# Side-chain substitutions in a minibinder for the head-tail connector

The target was the head-tail connector.

Target sequence: MLITLEEVKEYVRIDTEEEDNTLKLLIRNAELYIEDASKSIDEMSDRTKEKAKLLALVLISDWYDNRSMNMKTSEKARYTVRSLLTQIQYCR

Starting binder sequence: SHLSLREVLIAFFTVDNIYDGMSEEEAERLAEEKADDFIRNMVPEIVRESGRSREEVEEDLRDEYRRLVEWQSKRMEAAYEWFLRYVRRQ

The two are predicted to dock like this:
Amino acid sequence: MLITLEEVKEYVRIDTEEEDNTLKLLIRNAELYIEDASKSIDEMSDRTKEKAKLLALVLISDWYDNRSMNMKTSEKARYTVRSLLTQIQYCR
Amino acid sequence: SHLSLREVLIAFFTVDNIYDGMSEEEAERLAEEKADDFIRNMVPEIVRESGRSREEVEEDLRDEYRRLVEWQSKRMEAAYEWFLRYVRRQ
């Protein structure tokens, strides 16, 4: 498990339960995205998981802010996503 | 205050290094090297790949990394105390 619902809610600044199911779906999609782009989360070191957690926050916040129906990452977030993927690739 | 991309990346990597168990002094020193490497090597690749201006790429990176480090620093008291001092002295 890469990231908790509570961590995501703090990052996107939500303090109610109304969006819990939406955020859980976004968490699952972020994990799938990260595994497709790197490797299985179960194979990641604790250090790599911490960087992958940051990538998940960027993806989820972007998708949530834009209400993206197809999980399309905005141009604004794309550069940070690109840089975090490189950091994950070279992380032990 | 308005931090440059370099200042934000130093903050990000320092907090990351503190989480990795480094002292504040060693964490910040290594973070300066990582930030310079990021700007020298990563930013030009992103600019080339995106076709966007360097200014647009740097602004978006700065904004996203600032949000990341604010969130990450709050998860550990020592990192947060360092982060507040760092921002203040810029």
């Amino acid at each position: 498990m890469l990231i908790t619902l509570e961590e995501v809610k703090e990052y996107v600044r939500i303090d109610t339960e109304e969006e819990d199911n939406t955020l859980k779906l976004l968490i699952r999609n972020a994990e799938l995205y990260i595994e497709d782009a790197s490797k299985s989360i179960d194979e990641m070191s604790d250090r790599t998981k911490e960087k992958a957690k940051l990538l998940a926050l960027v993806l989820i916040s972007d998708w949530y802010d834009n209400r993206s129906m197809n999980m399309k990452t905005s141009e604004k977030a794309r550069y940070t996503v690109r840089s975090l993927l490189t950091q994950i690739q070279y992380c032990r | 205050s308005h931090l440059s991309l370099r200042e934000v990346l130093i903050a990000f990597f320092t907090v990351d290094n503190i989480y990795d168990g480094m002292s504040e002094e060693e964490a910040e020193r290594l973070a300066e090297e990582k930030a310079d490497d990021f700007i020298r090597n990563m930013v030009p690749e992103i600019v080339r790949e995106s076709g966007r201006s360097r200014e647009e790429v740097e602004e978006d990176l700065r904004d996203e990394y600032r949000r990341l480090v604010e969130w990450q620093s709050k998860r550990m008291e020592a990192a947060y105390e360092w982060f507040l001092r760092y921002v203040r002295r810029q």

All structures and binding outcomes were computed predictions, not measurements.

## 1. D16N, Y65R and R67F

For the D16N/Y65R/R67F variant, predicted binding deteriorated sharply against the starting design, which remained the reference for subsequent trials. Binder Asp16 had formed salt bridges with target Arg47 and Lys51. Binder Tyr65 had lain against target Thr80 and Leu84 and hydrogen-bonded to Ser83 and Gln87, while binder Arg67 had bonded to the backbone of target Tyr11. The variant could not be placed reliably, so the loss of these interactions was only an inferred cause.

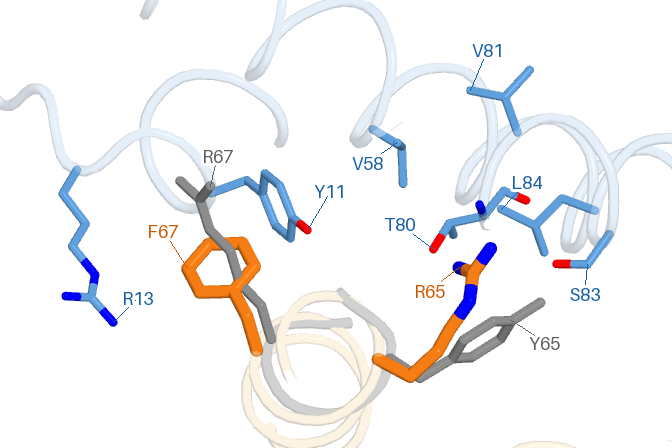
Y65R and R67F overlaid on the reference pose near target Tyr11, Thr80 and Leu84, with old side chains gray, new ones orange and target residues blue. Throughout, dashed lines are the polar contacts of just the one model drawn; the text goes by what most predictions agree on, which may be fewer bonds.

## 2. D16L and E70K

The modelled grip of the D16L/E70K variant loosened greatly. In the binder's first helix, Leu16 rested against target Lys51 but, being uncharged, could not replace the aspartate's salt bridges. Binder position 70 made no consistent contact before or after. The missing charge at 16 was thus the likelier cause, despite a new hydrogen bond from binder Asn17 to target Arg47.

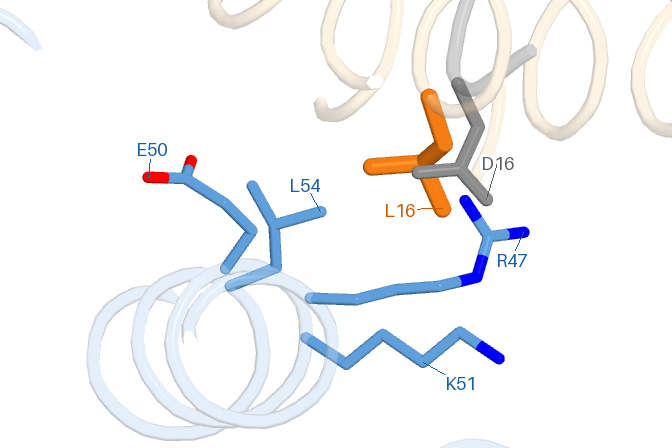
D16L beside target Arg47, Glu50, Lys51 and Leu54.

## 3. L68F and R75E

Variant L68F/R75E was predicted to be strongly affinity-lowering. In the binder's third helix, Leu68 had nestled among target Tyr11, Leu54 and Val58, and binder Arg75 had paired with target Glu7 and Glu50. No dependable complex emerged. The larger ring may have crowded the hydrophobic site, and the reversed charge may have repelled the glutamates.

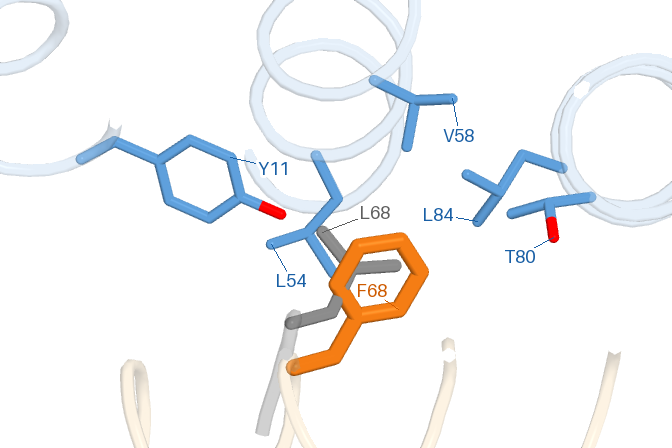
L68F among target Tyr11, Leu54 and Val58.

## 4. M42W, E45D and R75K

The computed interaction of the M42W/E45D/R75K variant lost strength against the reference. In the binder's second helix, Trp42 kept methionine's contact with target Thr86 but exchanged Ser83 for Arg82. Binder Asp45, a carbon shorter than glutamate, no longer bridged to that arginine, and binder Lys75 paired with target Glu10 instead of Glu7 and Glu50. These effects could not be separated.

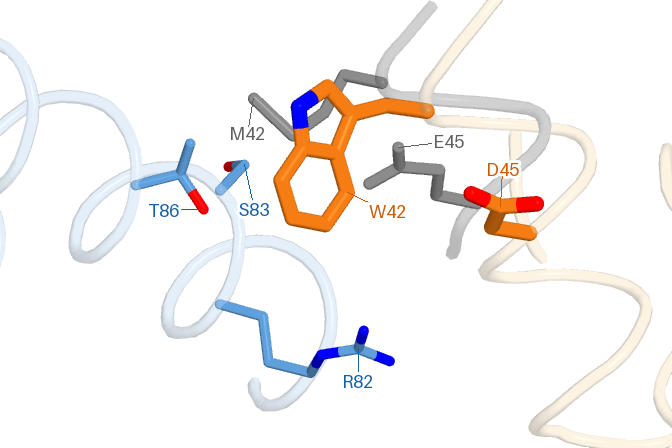
M42W and E45D near target Arg82, Ser83 and Thr86.

## 5. D16Y and Q72F

For the D16Y/Q72F variant, binding was expected to deteriorate markedly. Binder Tyr16 gave up the aspartate's salt bridges, lying against target Lys51 and Leu54 and hydrogen-bonding to Gln87. Binder Phe72 touched target Leu54, as glutamine had. The binder also shifted on the target. Extra surface contact again appeared a poor substitute for charge at position 16.

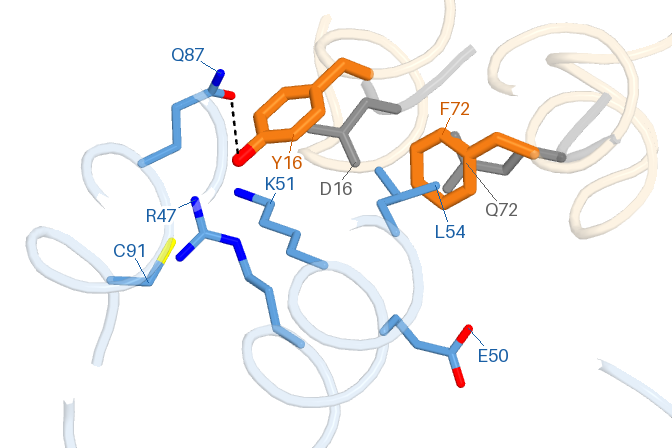
D16Y and Q72F with target Arg47, Lys51, Leu54 and Gln87.

## 6. Y65F and R67L

The predicted grip of the Y65F/R67L variant loosened substantially. Lacking a hydroxyl, binder Phe65 lost the hydrogen bonds to target Ser83 and Gln87; it also left Leu84, retaining only Thr80. Binder Leu67 still touched target Tyr11 but no longer bonded to its backbone. Nonpolar contact alone seemed insufficient at one or both positions.

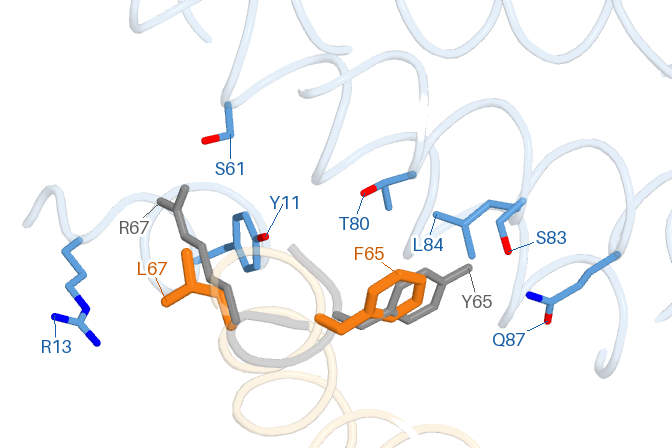
Y65F and R67L with target Tyr11, Thr80, Ser83 and Gln87.

## 7. M42Q and D60A

Variant M42Q/D60A was computed to be affinity-enhancing and became the reference. Binder Ala60 preserved aspartate's contacts with target Lys76 and Tyr79. Binder Gln42 only grazed target Arg82 and Thr86, whereas methionine had rested on Ser83 and Thr86, and binder Arg75 lost its bridge to target Glu7. The contacts did not explain the gain. Alanine's preference for helices, or the removal of a carboxylate costly to desolvate, may have helped.

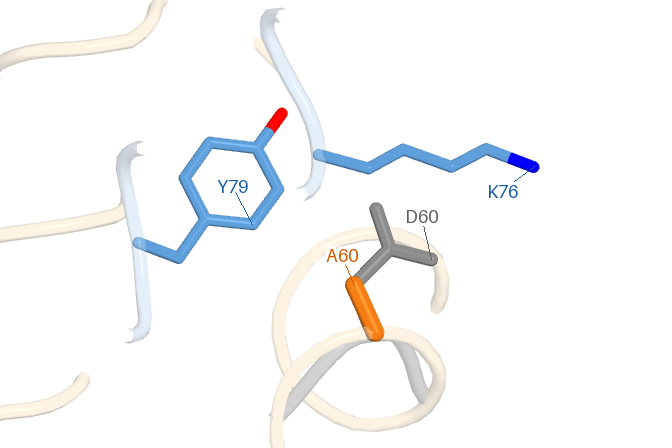
D60A beside target Lys76 and Tyr79.

## 8. R52N, A60L and L61A

The modelled interaction of the R52N/A60L/L61A variant lost much strength against the new reference. In the binder's loop, Asn52 merely brushed target Glu75, with which arginine had formed a salt bridge. Binder Leu60 and Ala61 made backbone hydrogen bonds to target Tyr79, but the alanine no longer reached target Thr80, and the binder moved. Relocating bulk along the helix may have disturbed the fit.

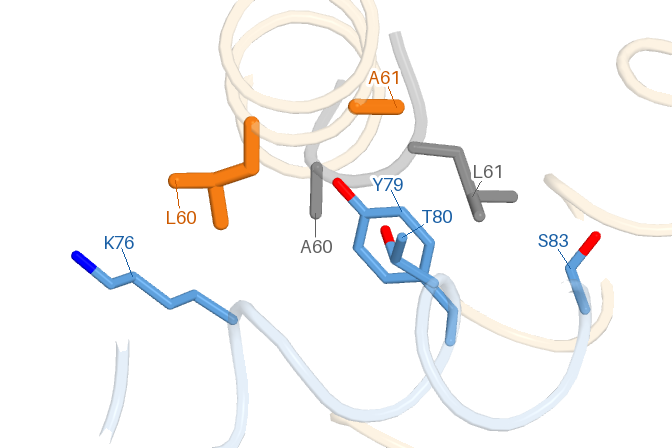
A60L and L61A near target Lys76, Tyr79 and Thr80.

## 9. V57F and L68F

For the V57F/L68F variant, predicted binding deteriorated severely. Binder Val57 had touched target Tyr79, and binder Leu68 had occupied the site between target Tyr11, Leu54 and Val58. As in trial 3, a design containing Phe68 found no trustworthy placement. This suggested limited room there, although L68F was not tested alone.

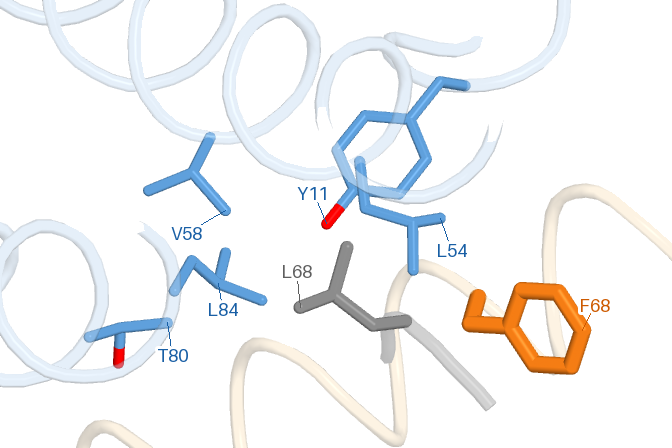
L68F superimposed on the reference pose among target Tyr11, Leu54 and Val58.

## 10. I46L and R52M

The computed grip of the I46L/R52M variant slackened considerably. Binder Leu46 retained isoleucine's contacts with target Tyr79 and Arg82. Binder Met52 lay against target Glu75 and Tyr79 but formed no salt bridge. Leaving that glutamate without a polar partner at 52 was a plausible cost, though altered branching at 46 could also have mattered.

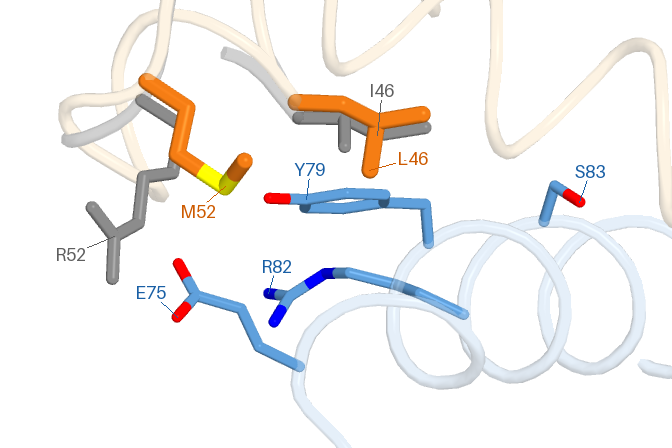
I46L and R52M with target Glu75, Tyr79 and Arg82.

## 11. Y19E and I46Q

Variant Y19E/I46Q was modelled as greatly lowering affinity. Binder position 19 had no lasting target partner in either form. Binder Gln46 stayed against target Tyr79 and hydrogen-bonded to its backbone, but lost isoleucine's contact with target Arg82. The amide may have suited this site less than a hydrocarbon did, although an effect of Y19E on the binder's fold remained possible.

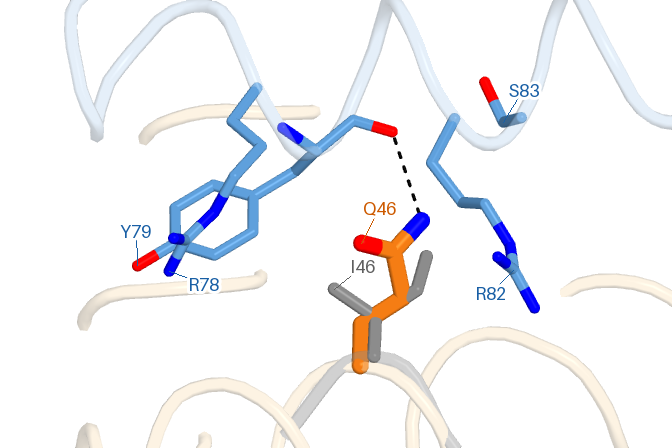
I46Q beside target Tyr79 and Arg82.

## 12. V57I, E64R and Q72E

The predicted interaction of the V57I/E64R/Q72E variant was far weaker than that of the reference. Binder Arg64 remained against target Val58 and Thr80 but hydrogen-bonded to Ser61 instead of Tyr11. Binder Glu72 still touched target Leu54. Binder Ile57 and Ser50 both lost target Tyr79, and binder Phe38 lost target Ser83, suggesting a disturbance beyond the substituted sites.

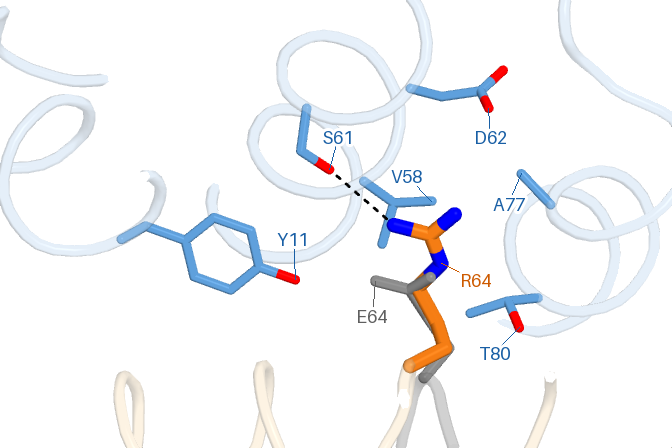
E64R among target Tyr11, Val58, Ser61 and Thr80.

## 13. R52Y and Q72H

For the R52Y/Q72H variant, computed binding deteriorated steeply. Binder Tyr52 touched target Glu75 without replacing the salt bridge, while binder His72 kept the contact with target Leu54. Elsewhere, binder Asp16 lost its bridge to target Arg47, though binder Arg75 regained target Glu7. As in trial 10, a missing polar interaction at 52 may have contributed.

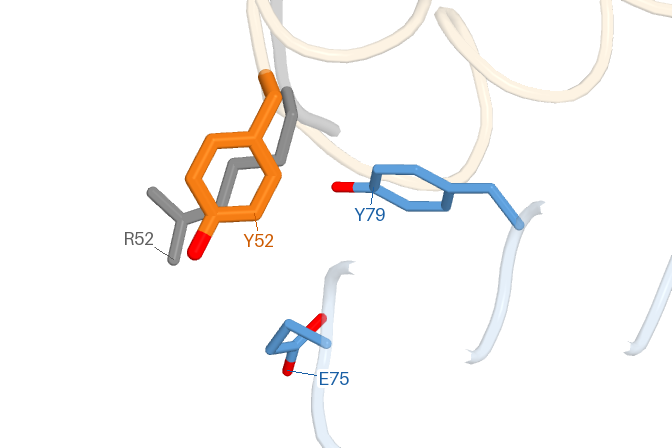
R52Y beside target Glu75 and Tyr79.

## 14. D20L and F38Y

The grip of the D20L/F38Y variant was predicted to loosen greatly. Binder Asp20 had only skimmed target Arg47, and binder Phe38 had rested against target Ser83. The variant's position on the target was uncertain, and these modest contacts did not explain why removing a charge and adding a hydroxyl cost so much.

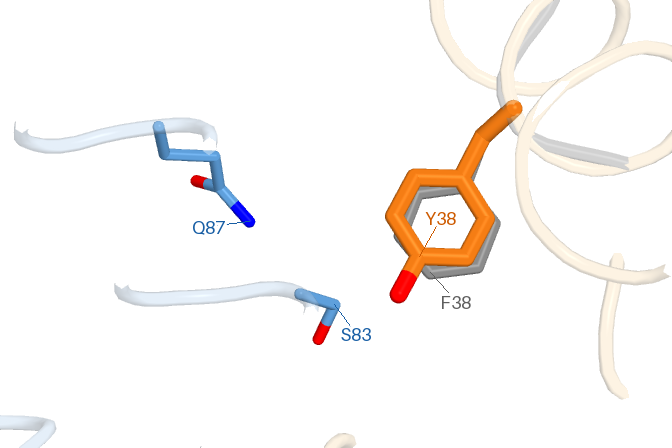
F38Y overlaid on the reference pose near target Ser83 and Gln87.

## 15. E45M, R52N and E64H

Variant E45M/R52N/E64H was predicted to be affinity-enhancing and became the reference. Binder Met45 replaced the salt bridge to target Arg82 with side-chain packing, and binder Asn52 hydrogen-bonded to target Glu75 and Tyr79. Binder His64 kept target Thr80 but exchanged Tyr11 and Val58 for Lys76 and Ala77. Binder Phe13 also gained target Gln87. No substitution could be credited alone, and the contrast with trial 8 suggested that the value of Asn52 depended on its neighbours.

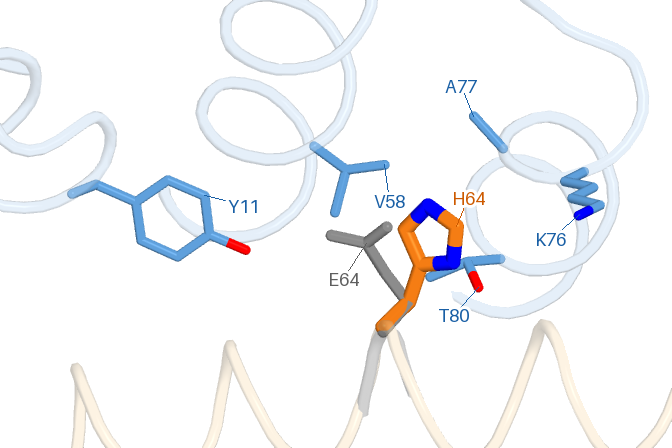
E64H among target Tyr11, Val58, Lys76, Ala77 and Thr80.

## 16. F12Y and H64E

The modelled interaction of the F12Y/H64E variant lost considerable strength against the reference. Binder Glu64 recovered its hydrogen bond to target Tyr11 and its contact with Val58, leaving Lys76 and Ala77. Binder Tyr12 stayed on target Leu54 and added hydrogen bonds to Lys51 and Gln87, while binder Phe13 lost that glutamine. The result was consistent with a preference for histidine at 64, but F12Y could equally have been responsible.

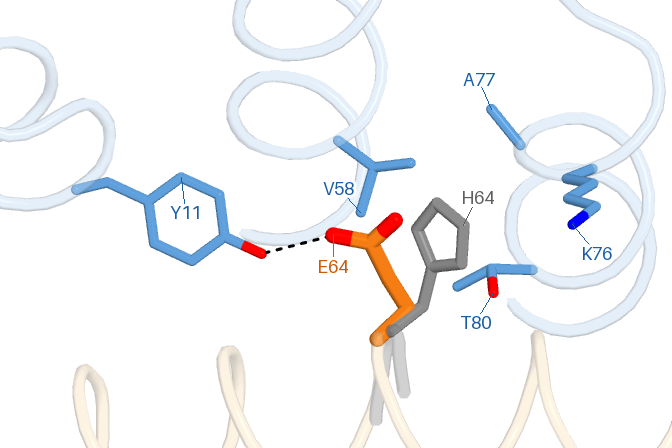
H64E with target Tyr11, Val58, Lys76, Ala77 and Thr80.

## 17. F38E and Q42L

For the F38E/Q42L variant, predicted binding deteriorated, and the reference stood. Binder Glu38 hydrogen-bonded to target Ser83, where the phenyl ring had rested. Binder Leu42 also met that serine, giving up glutamine's hydrogen bond to target Arg82 and contact with Thr86. Losing either the aromatic surface or the amide could have accounted for the decline.

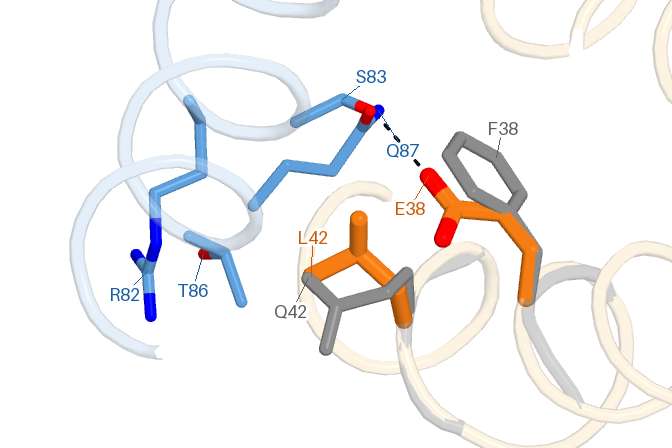
F38E and Q42L near target Arg82, Ser83, Thr86 and Gln87.

## The resulting design and the target's preferences

The best design arose in trial 15 and carried M42Q, E45M, R52N, D60A and E64H. It was predicted to bind far better than the starting design, with a confidently modelled interface.

Final sequence: SHLSLREVLIAFFTVDNIYDGMSEEEAERLAEEKADDFIRNQVPMIVRESGNSREEVEEALRDHYRRLVEWQSKRMEAAYEWFLRYVRRQ

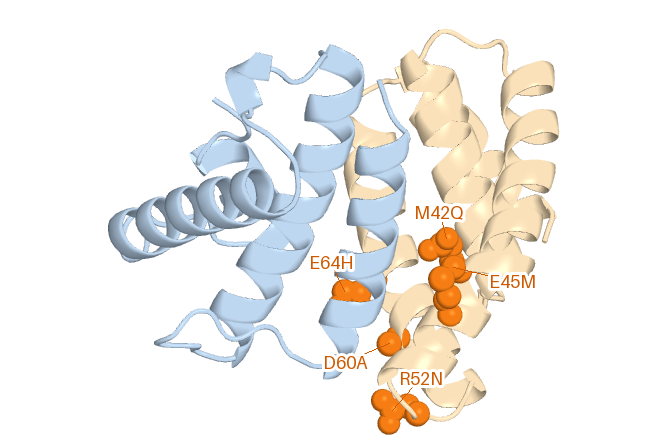
The final complex, with the target pale blue, the binder pale orange and side chains that differed from the start as orange spheres.

The predictions favored a hydrophobic centre, with binder Phe12, Leu68 and the unvaried Trp71 around target Leu54, and binder Ile46, Val57 and Leu61 around target Tyr79. They also favored retaining polar anchors: an acid at binder position 16 for target Arg47 and Lys51, tyrosine at 65 for target Ser83 and Gln87, and arginine at 67 for the backbone of target Tyr11. Predicted gains came from glutamine at binder position 42 together with a small alanine at 60, and from methionine at 45 together with a hydrogen-bonding asparagine at 52 and histidine at 64.

The predictions argued against neutralizing binder position 16, enlarging 57 or 68, placing methionine or tyrosine at 52, and trading hydrophobic contact at 38 or 46 for a hydrogen bond. Because every trial combined substitutions, each preference for a single position remained an inference.